Antibody variants against a nuclear transport factor 2 family protein

A site that mixes aromatic and aliphatic side chains with charges of both signs poses a double problem: a binder must cover the nonpolar surface while replacing the water it strips from the polar groups. The target here, a nuclear transport factor 2 family protein from Actinomycetota, presented such a site to an antibody Fv. All structures, and every rise or fall in binding, were computed and were not checked by experiment.

Target sequence: MGLRSLIESYNEAWNRQDLDAVASMHTDDIVFHNWTAGERVEGAGAVRAHIGRIFENWPTLRFTGRSLRIGDDFVVSEWTAHATRDGQSVEWDGIDVFPIRNGKIARKDVYSSSHAPRTDRSPRA

Starting design: VH: QVQLQQSGPRLVRPSQTLSLTCAISGDSISNGFSQWSWIRQSPSRGLEWLGRTLVKDPSKNDYAVSVKSRITVNPDTSRNQFTLQLNSVTPEDTALYYCARKEFLPMSPKDYGFDYWGQGTLVTVSS VL: QSALTQPASVSGSPGQSITISCTGTSSDDKYIDSLNWYQQHPDKAPKVLLYEVSQRPSGVSSRFSGSKSGNTASLTISGLQAEDQADYHCSSKAGKQTYVFGGGTKLTVL

Predicted complex (target, then binder):
Amino acid sequence: MGLRSLIESYNEAWNRQDLDAVASMHTDDIVFHNWTAGERVEGAGAVRAHIGRIFENWPTLRFTGRSLRIGDDFVVSEWTAHATRDGQSVEWDGIDVFPIRNGKIARKDVYSSSHAPRTDRSPRA
Amino acid sequence: QVQLQQSGPRLVRPSQTLSLTCAISGDSISNGFSQWSWIRQSPSRGLEWLGRTLVKDPSKNDYAVSVKSRITVNPDTSRNQFTLQLNSVTPEDTALYYCARKEFLPMSPKDYGFDYWGQGTLVTVSS
Amino acid sequence: QSALTQPASVSGSPGQSITISCTGTSSDDKYIDSLNWYQQHPDKAPKVLLYEVSQRPSGVSSRFSGSKSGNTASLTISGLQAEDQADYHCSSKAGKQTYVFGGGTKLTVL
């Protein structure tokens, strides 16, 4: 499986909020770093628990891809996020940087491009 | 820097409506990562969260059970502010009233608490 | 009445450690990590002291620490100083989008 297919599968697992599928694509020593929130979590177990809490607090969170930029051992994923939070529909843009090791995600660095989201123009999923 | 500036009367007679305004600077009331609440404080009950507004659908606002039948919180996006109305007040509604913000960060599951508060308005309910 | 119970007052001497408890009825474990602590000096609004039980915002001294055991969260202040004299409040979610505060604890530094 190439790097594009790996990240496409990973992003689809996030959109299904399939925690087991997401976690299965991580290295044992994965680092998940939400740079916008200043949150850094290390280790497959802790990262899995952290993502589970994200799904609980963001149950409608969905991503539409804008591009994938593929390096030799990394991927940059550009996206638009969509969510309904407490009855308020919002969207914002961002990127993930994914260092890859041995066919698995070793790191996810998240950069959300806007502190204040704009009104979501997409139908709810 | 986010600032919350409160205004409104400090004396209200029993059975009347308490009405306060919270003006926001440094943030937008329409910011989907911010929640906007009213909280009050009295010696007998301490801090008491009263309610929050959903800017896009205020009919679905969340209110504390203790005041739910009497409270309305209204956003005003054109003035970047929100109001508290508490109907049919009694002396038990005498309190220091605060507006406050709670921030949620994108894709973060954490509750960071109420990070910015208004200056407080002491409202006395008496004849 | 608040669903979070705190002692009404606590006291300590400078340099000592003190602990303030916040006990609730845990009917939903998914809110247990949302517990916050606030410090409030006279005539000022509350200020976030700890969030998520034990996390310190930038600028909060490491003398303040938090923990939980069962349905009780604890705020510990080590190396007590005169300026720590204040009211301390705990708070958590009471439902998905509703919140509750403890009754507050007045800390007196002797």

Residues were numbered sequentially along each chain, without an antibody numbering scheme. In the starting model, the third heavy-chain loop, CDR-H3, ran from heavy Phe104 beside target Arg85 to heavy Tyr112 beside target Glu39. Heavy Phe33 lay against target Trp58 and Trp92, while salt bridges joined heavy Arg52 to target Asp86 and light Glu52 to target Arg53. Each variant was built from and compared with the working design, meaning the best design up to that point.

Heavy L54N + K110Y increased predicted affinity. Heavy Lys110 had rested against target Glu39, and the tyrosine kept that contact while also reaching target His50, plausibly because a flat ring offers more packing surface. Heavy Asn54 lay against target Asp86, as the leucine had. Elsewhere, heavy Phe33 gained contact with target Val90 and heavy Ser30 lost a hydrogen bond to target Gln88. Neither swap was tested alone, and both entered the working design.

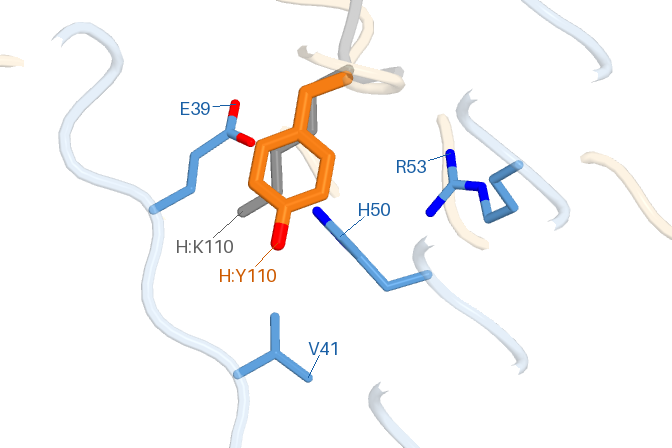
Heavy K110Y is shown with target Glu39, Val41, His50 and Arg53, with the old side chain gray, the new one orange and the target residues blue. Throughout, dashed lines are the polar contacts of just the one model drawn; the description keeps to bonds found in a majority of the models.

Heavy R52I + S108G + Y110K with light D33G was predicted to weaken binding greatly. Isoleucine could not keep the salt bridge to target Asp86, and heavy Gly108 retained a backbone bond to target Trp58 but had no hydroxyl for target Glu39. The restored lysine lay against target Asn57 instead of Glu39 and His50, and the light-chain swap removed a marginal contact with target Arg53. The antibody also shifted on the target, so the cost could not be assigned to one loss.

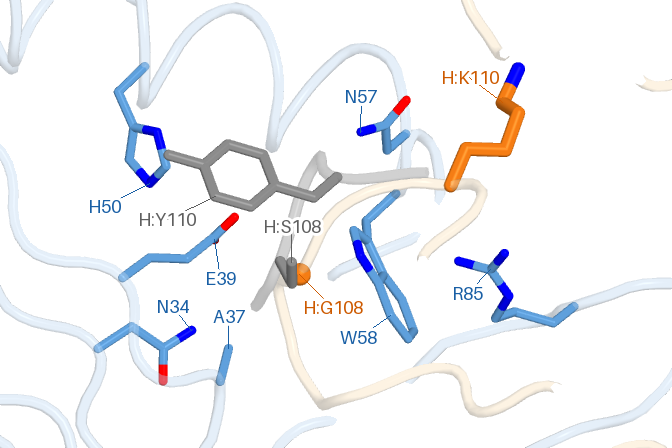
Heavy S108G + Y110K is shown with target Glu39, His50, Asn57 and Trp58.

With heavy P106L + S108G, predicted affinity decreased sharply. Heavy Pro106 had fitted against target Trp92 and Ser112, its backbone hydrogen-bonded to target Asn34, while heavy Ser108 had bonded to target Glu39 and Trp58. The variant could not be placed reliably, so its contacts were unknown. Removing a proline and adding a glycine both free the backbone, which may have loosened the loop.

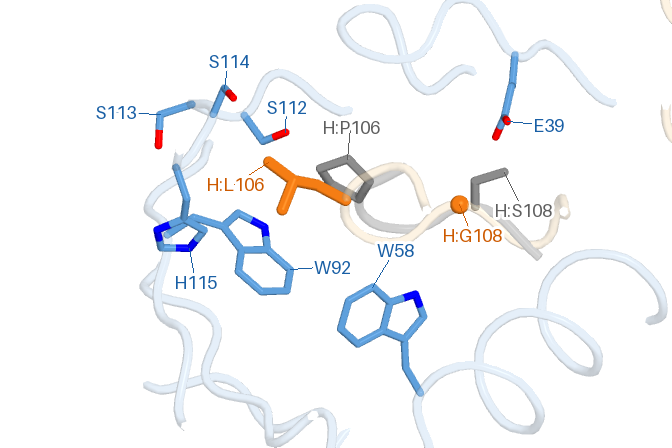
Heavy P106L + S108G is shown with target Glu39, Trp58, Trp92 and Ser112.

Heavy P106R + S108R was expected to reduce affinity by a wide margin. No dependable model of the complex emerged. Two long, charged side chains probably fitted poorly where compact residues had met target Trp92 and Trp58, and any attraction to the nearby target Glu39 apparently did not compensate.

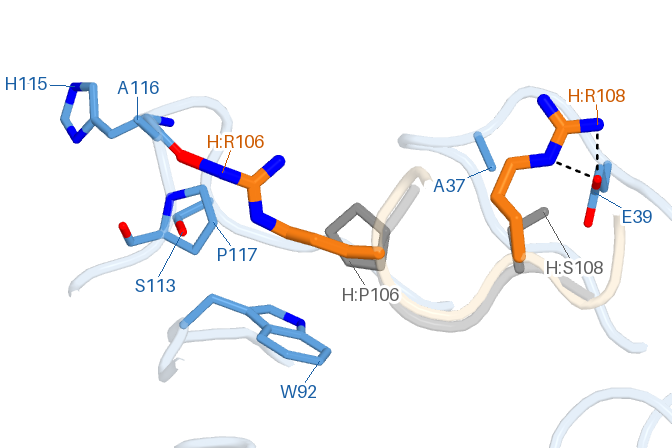
Heavy P106R + S108R is shown with target Ala37, Glu39, Trp92 and His115.

Heavy S30F + F33I + P106Q with light K93V brought a large decrease in predicted affinity and left the binding geometry uncertain. Heavy Ser30 and light Lys93 had only grazed the target, whereas heavy Phe33 and Pro106 had both leaned on target Trp92. Losing those two rings seemed the likelier cause, although the four swaps were not separated.

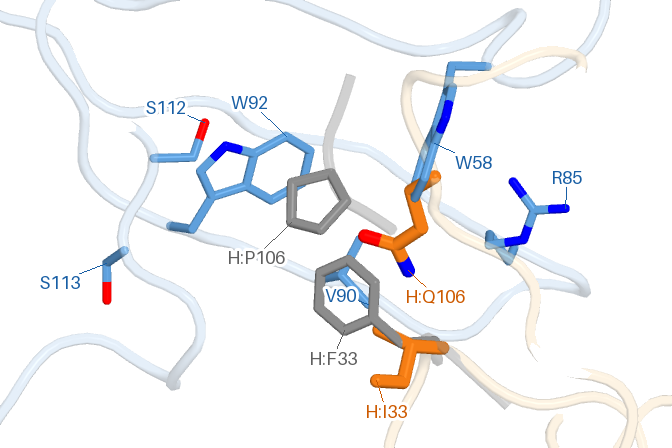
Heavy P106Q + F33I is overlaid on the earlier design's pose, near target Trp58, Val90, Trp92 and Ser112.

Binding was predicted to weaken markedly with heavy V55Y + F104H + L105I + P109Q. The valine, phenylalanine and leucine had touched target Gln88, Arg85 and Ala37, respectively, and the proline had sat against a target helix at His50, Arg53 and Ile54. A longer, polar glutamine may have been hard to accommodate there, but the modelled complex was too uncertain to show it.

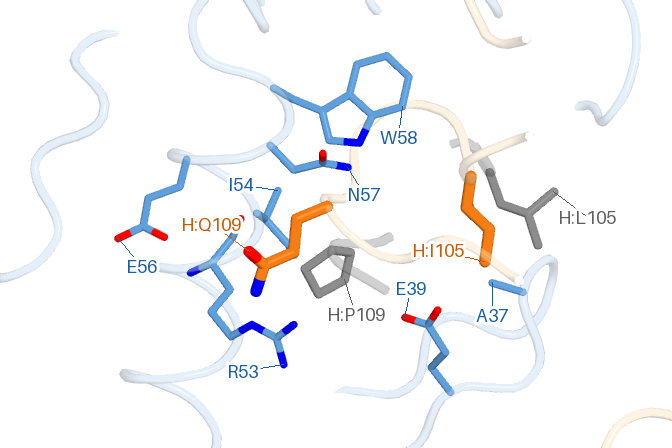
Heavy P109Q + L105I is overlaid on the earlier design's pose, near target Ala37, Arg53, Ile54 and Asn57.

Heavy F33L + K56R decreased predicted affinity. The antibody settled in a different position, with heavy Leu33 against target Ile54, whereas the phenylalanine had met target Trp58, Val90 and Trp92. Heavy Lys56 had contacted target Gly87, but the arginine only brushed target Arg40. One reading was that leucine, though hydrophobic, could not replace an aromatic ring beside two tryptophans.

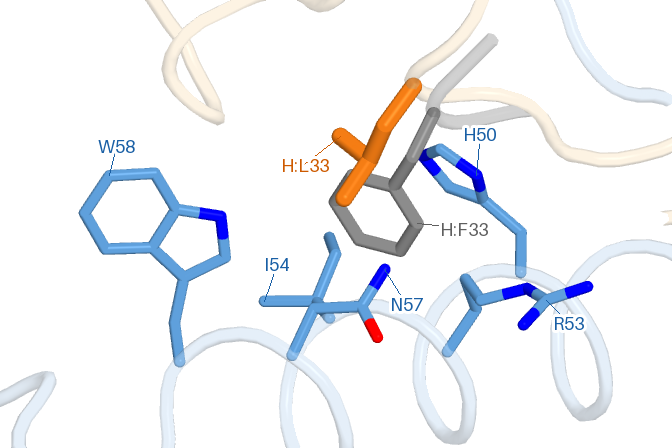
Heavy F33L is shown near target Ile54, Asn57 and Trp58, with the old binder superimposed on the new pose.

For heavy S108I + P109T + Y110F with light D33T, the expected reduction in affinity was large. The three heavy-chain residues had engaged target Glu39, Trp58 and the helix bearing His50, while light Asp33 had scarcely reached target Arg53. Their replacements could not be located with confidence. Adjacent beta-branched residues place bulk close to the backbone and might have distorted this part of the loop.

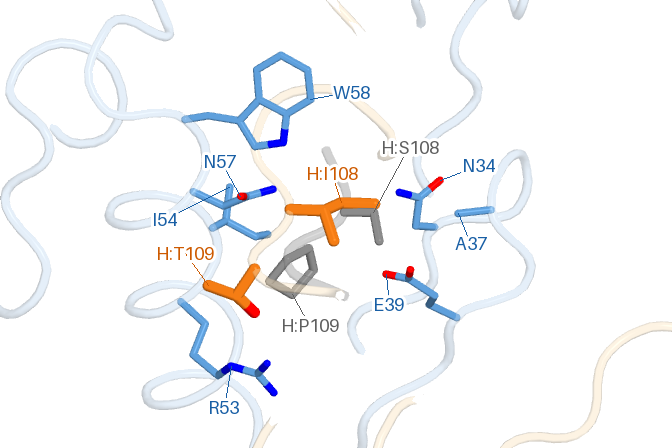
Heavy S108I + P109T is overlaid on the earlier design's pose, near target Glu39, Arg53, Ile54 and Trp58.

Heavy F33S + R52H was predicted to weaken binding severely, and gave no trustworthy bound structure. Serine was too small and polar to reproduce the packing of heavy Phe33 against target Trp58, Val90 and Trp92. Histidine, shorter than arginine and mostly neutral, was unlikely to preserve the salt bridge to target Asp86. This variant alone could not distinguish the two effects.

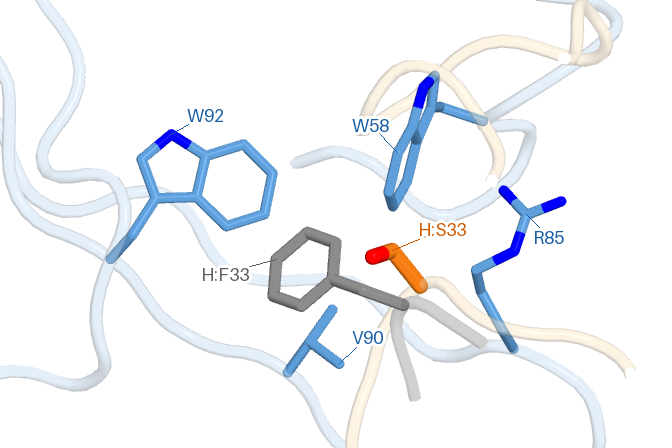
Heavy F33S is overlaid on the earlier design's pose, near target Trp58, Arg85, Val90 and Trp92.

Heavy S30Y + R52H left predicted affinity essentially unchanged and was not kept. Heavy Tyr30, like the serine, only skimmed target Gln88. Heavy His52 stayed against target Asp86 without the salt bridge, while heavy Gln35 and Asn54 formed new hydrogen bonds to that aspartate, perhaps in compensation. Tolerance of R52H here pointed to F33S as the more damaging swap in the preceding variant.

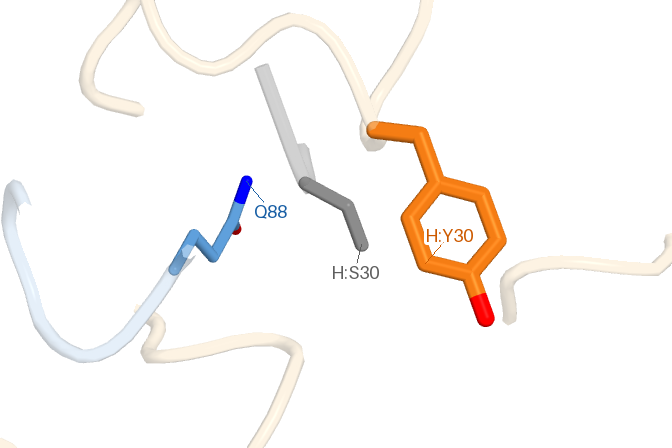
Heavy S30Y is shown beside target Gln88.

Heavy G32S + K56R + P109A + Y110W was predicted to strengthen binding. Where the glycine had made only glancing contacts, heavy Ser32 hydrogen-bonded to target Gln88 and, through its backbone, to target Arg85. Heavy Arg56 added a bond to the backbone of target Gly87. Heavy Ala109 gave up packing against target Ile54 but made backbone bonds to target Glu39, Arg53 and Asn57, possibly helped by the amide hydrogen that proline lacks. Heavy Trp110 kept the ring contacts with target Glu39 and His50 and added a backbone bond to that glutamate, although heavy Ser108 lost its own bond to it. The richer hydrogen bonding probably contributed, but no single swap could be credited. All four passed into the working design.

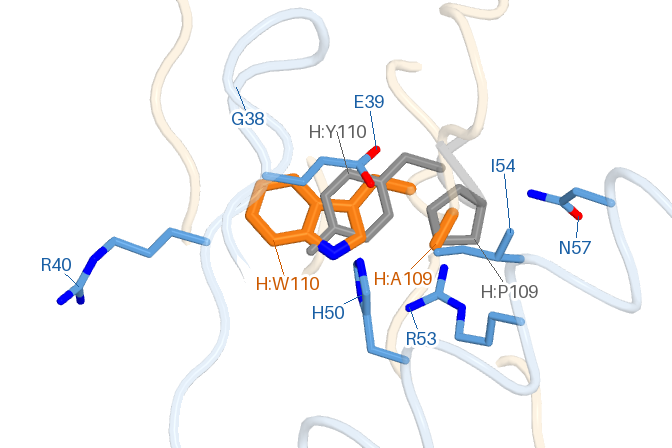
Heavy P109A + Y110W is shown with target Glu39, His50, Arg53 and Asn57.

Predicted affinity decreased steeply with heavy R52Y + R56W + D111P + Y112F. Heavy Tyr112 had hydrogen-bonded to target Glu39 and the backbone of target Ala37, whereas phenylalanine, lacking the hydroxyl, held no lasting contact. Heavy Trp56 lost the bond to target Gly87, and heavy Tyr52 exchanged the salt bridge to target Asp86 for a hydrogen bond. Heavy Pro111 gained contact with target Asn57, but the added packing seemed not to offset the polar losses.

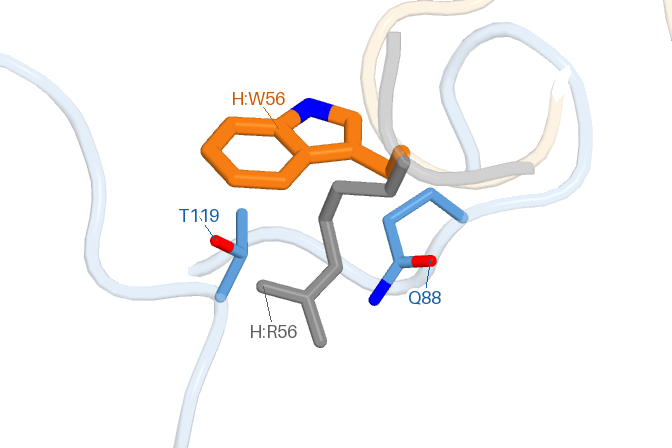
Heavy R56W is shown near target Gln88 and Thr119, with the old binder superimposed on the new pose.

Heavy G26K + S108R with light Y31V + E52D was expected to reduce affinity greatly. Heavy position 26 remained off the interface, heavy Arg108 kept the backbone bonds to target Asn57 and Trp58, and light Asp52 still paired with target Arg53. Light Val31, however, lost the tyrosine's hydrogen bond to target Glu56. Heavy Met107 also lost contact with target Val110, and heavy Ala109 its bond to target Arg53, suggesting that the bulky arginine between them disturbed the loop.

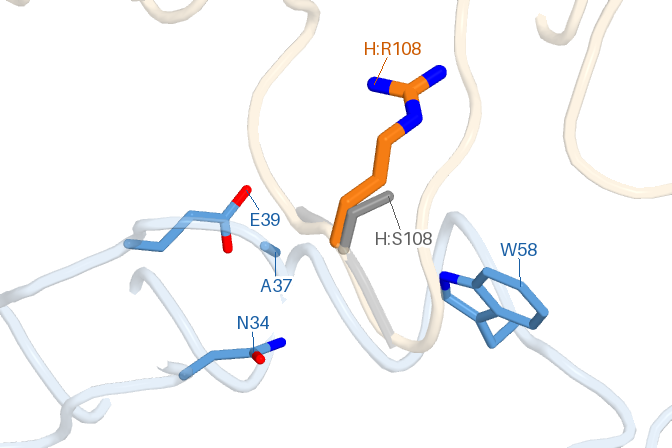
Heavy S108R is shown with target Asn34, Ala37, Glu39 and Trp58.

Heavy G26F + S32E + M107N with light K96E was predicted to weaken binding substantially, with no reliable placement on the target. Heavy Met107 had occupied a hydrophobic pocket formed by target Phe63, Trp79 and Val110, where burying a polar asparagine would probably be costly. Light Glu96 may also have been repelled by target Glu56, which the lysine had touched, and S32E put the serine's hydrogen bonds at risk.

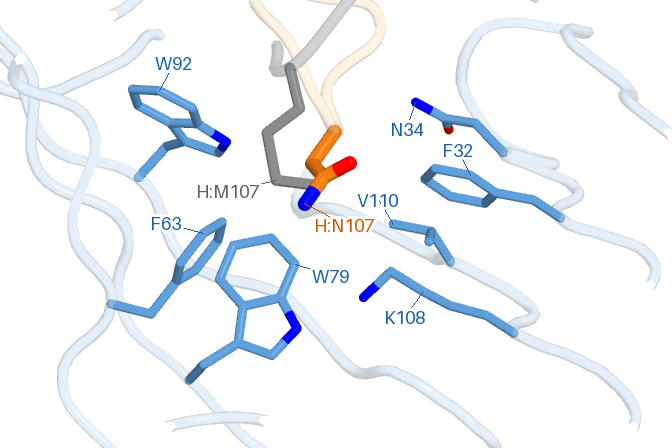
Heavy M107N is shown with target Phe63, Trp79, Trp92 and Val110.

Heavy W110L with light K96S produced a large decrease in predicted affinity. The antibody moved, leaving heavy Leu110 against target Pro117 instead of Glu39 and His50, and light Ser96 without the lysine's contact to target Glu56. A broad aromatic ring at heavy 110 may have helped hold the loop in place, though the light-chain swap could have shared the cost.

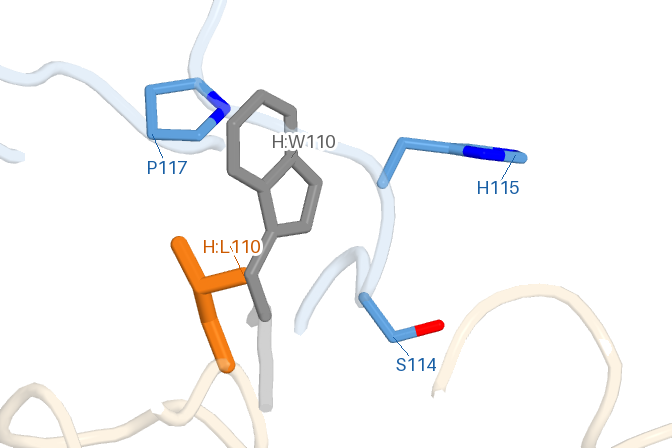
Heavy W110L is shown near target Ser114, His115 and Pro117, with the old binder superimposed on the new pose.

With heavy S32P + R56K + L105H + M107F, predicted affinity stayed about level, and the working design was retained. Heavy Phe107 kept the methionine's pocket contacts and also reached target Ile54, Trp58, Leu61 and Trp92, while heavy His105 lay against target Ala37 as the leucine had. Heavy Pro32 and Lys56 gave up hydrogen bonds to target Gln88 and Gly87, respectively. Fuller packing may have balanced those losses.

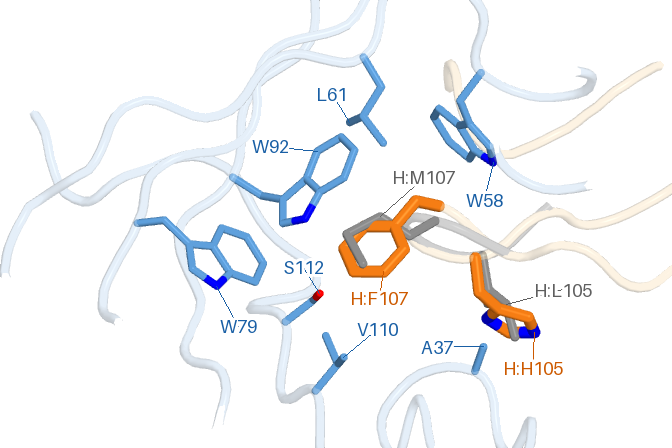
Heavy M107F + L105H is shown with target Ala37, Trp58, Leu61, Trp79, Trp92 and Val110.

The best design overall was the one produced by heavy G32S + K56R + P109A + Y110W. It differed from the start by heavy G32S + L54N + K56R + P109A + K110W, its interface was modelled with confidence, and its predicted affinity was far higher than that of the start.

Final design: VH: QVQLQQSGPRLVRPSQTLSLTCAISGDSISNSFSQWSWIRQSPSRGLEWLGRTNVRDPSKNDYAVSVKSRITVNPDTSRNQFTLQLNSVTPEDTALYYCARKEFLPMSAWDYGFDYWGQGTLVTVSS VL: QSALTQPASVSGSPGQSITISCTGTSSDDKYIDSLNWYQQHPDKAPKVLLYEVSQRPSGVSSRFSGSKSGNTASLTISGLQAEDQADYHCSSKAGKQTYVFGGGTKLTVL

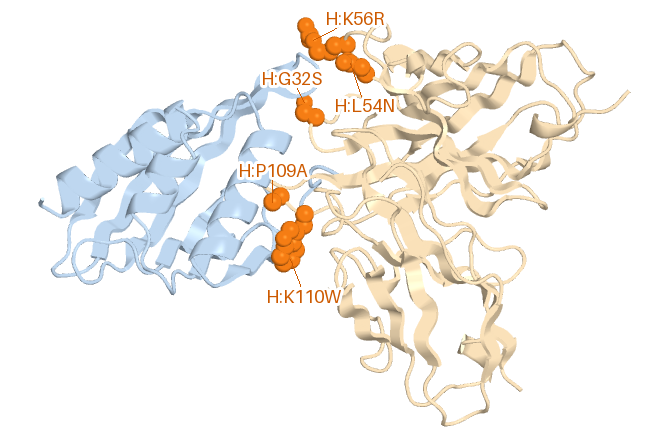
The final complex is shown with the target pale blue, the binder pale orange and the side chains that differ from the start as orange spheres.

Although every swap was judged in combination, the predictions favored an interface centered on CDR-H3: proline at heavy 106 against target Trp92, methionine or phenylalanine at heavy 107 in the hydrophobic pocket, serine and alanine at heavy 108 and 109 for close backbone bonding, and tryptophan or tyrosine at heavy 110 against target Glu39 and His50. Around that core they favored phenylalanine at heavy 33, hydrogen-bonding side chains at heavy 32, 56 and 112, and light Tyr31 and Lys96 beside target Glu56. Heavy 30, 52 and 105 tolerated some change. The predictions disfavored variants that replaced heavy Pro106, put glycine or bulk at heavy 108, placed a polar residue in the pocket, or removed the aromatic ring at heavy 33 or 110.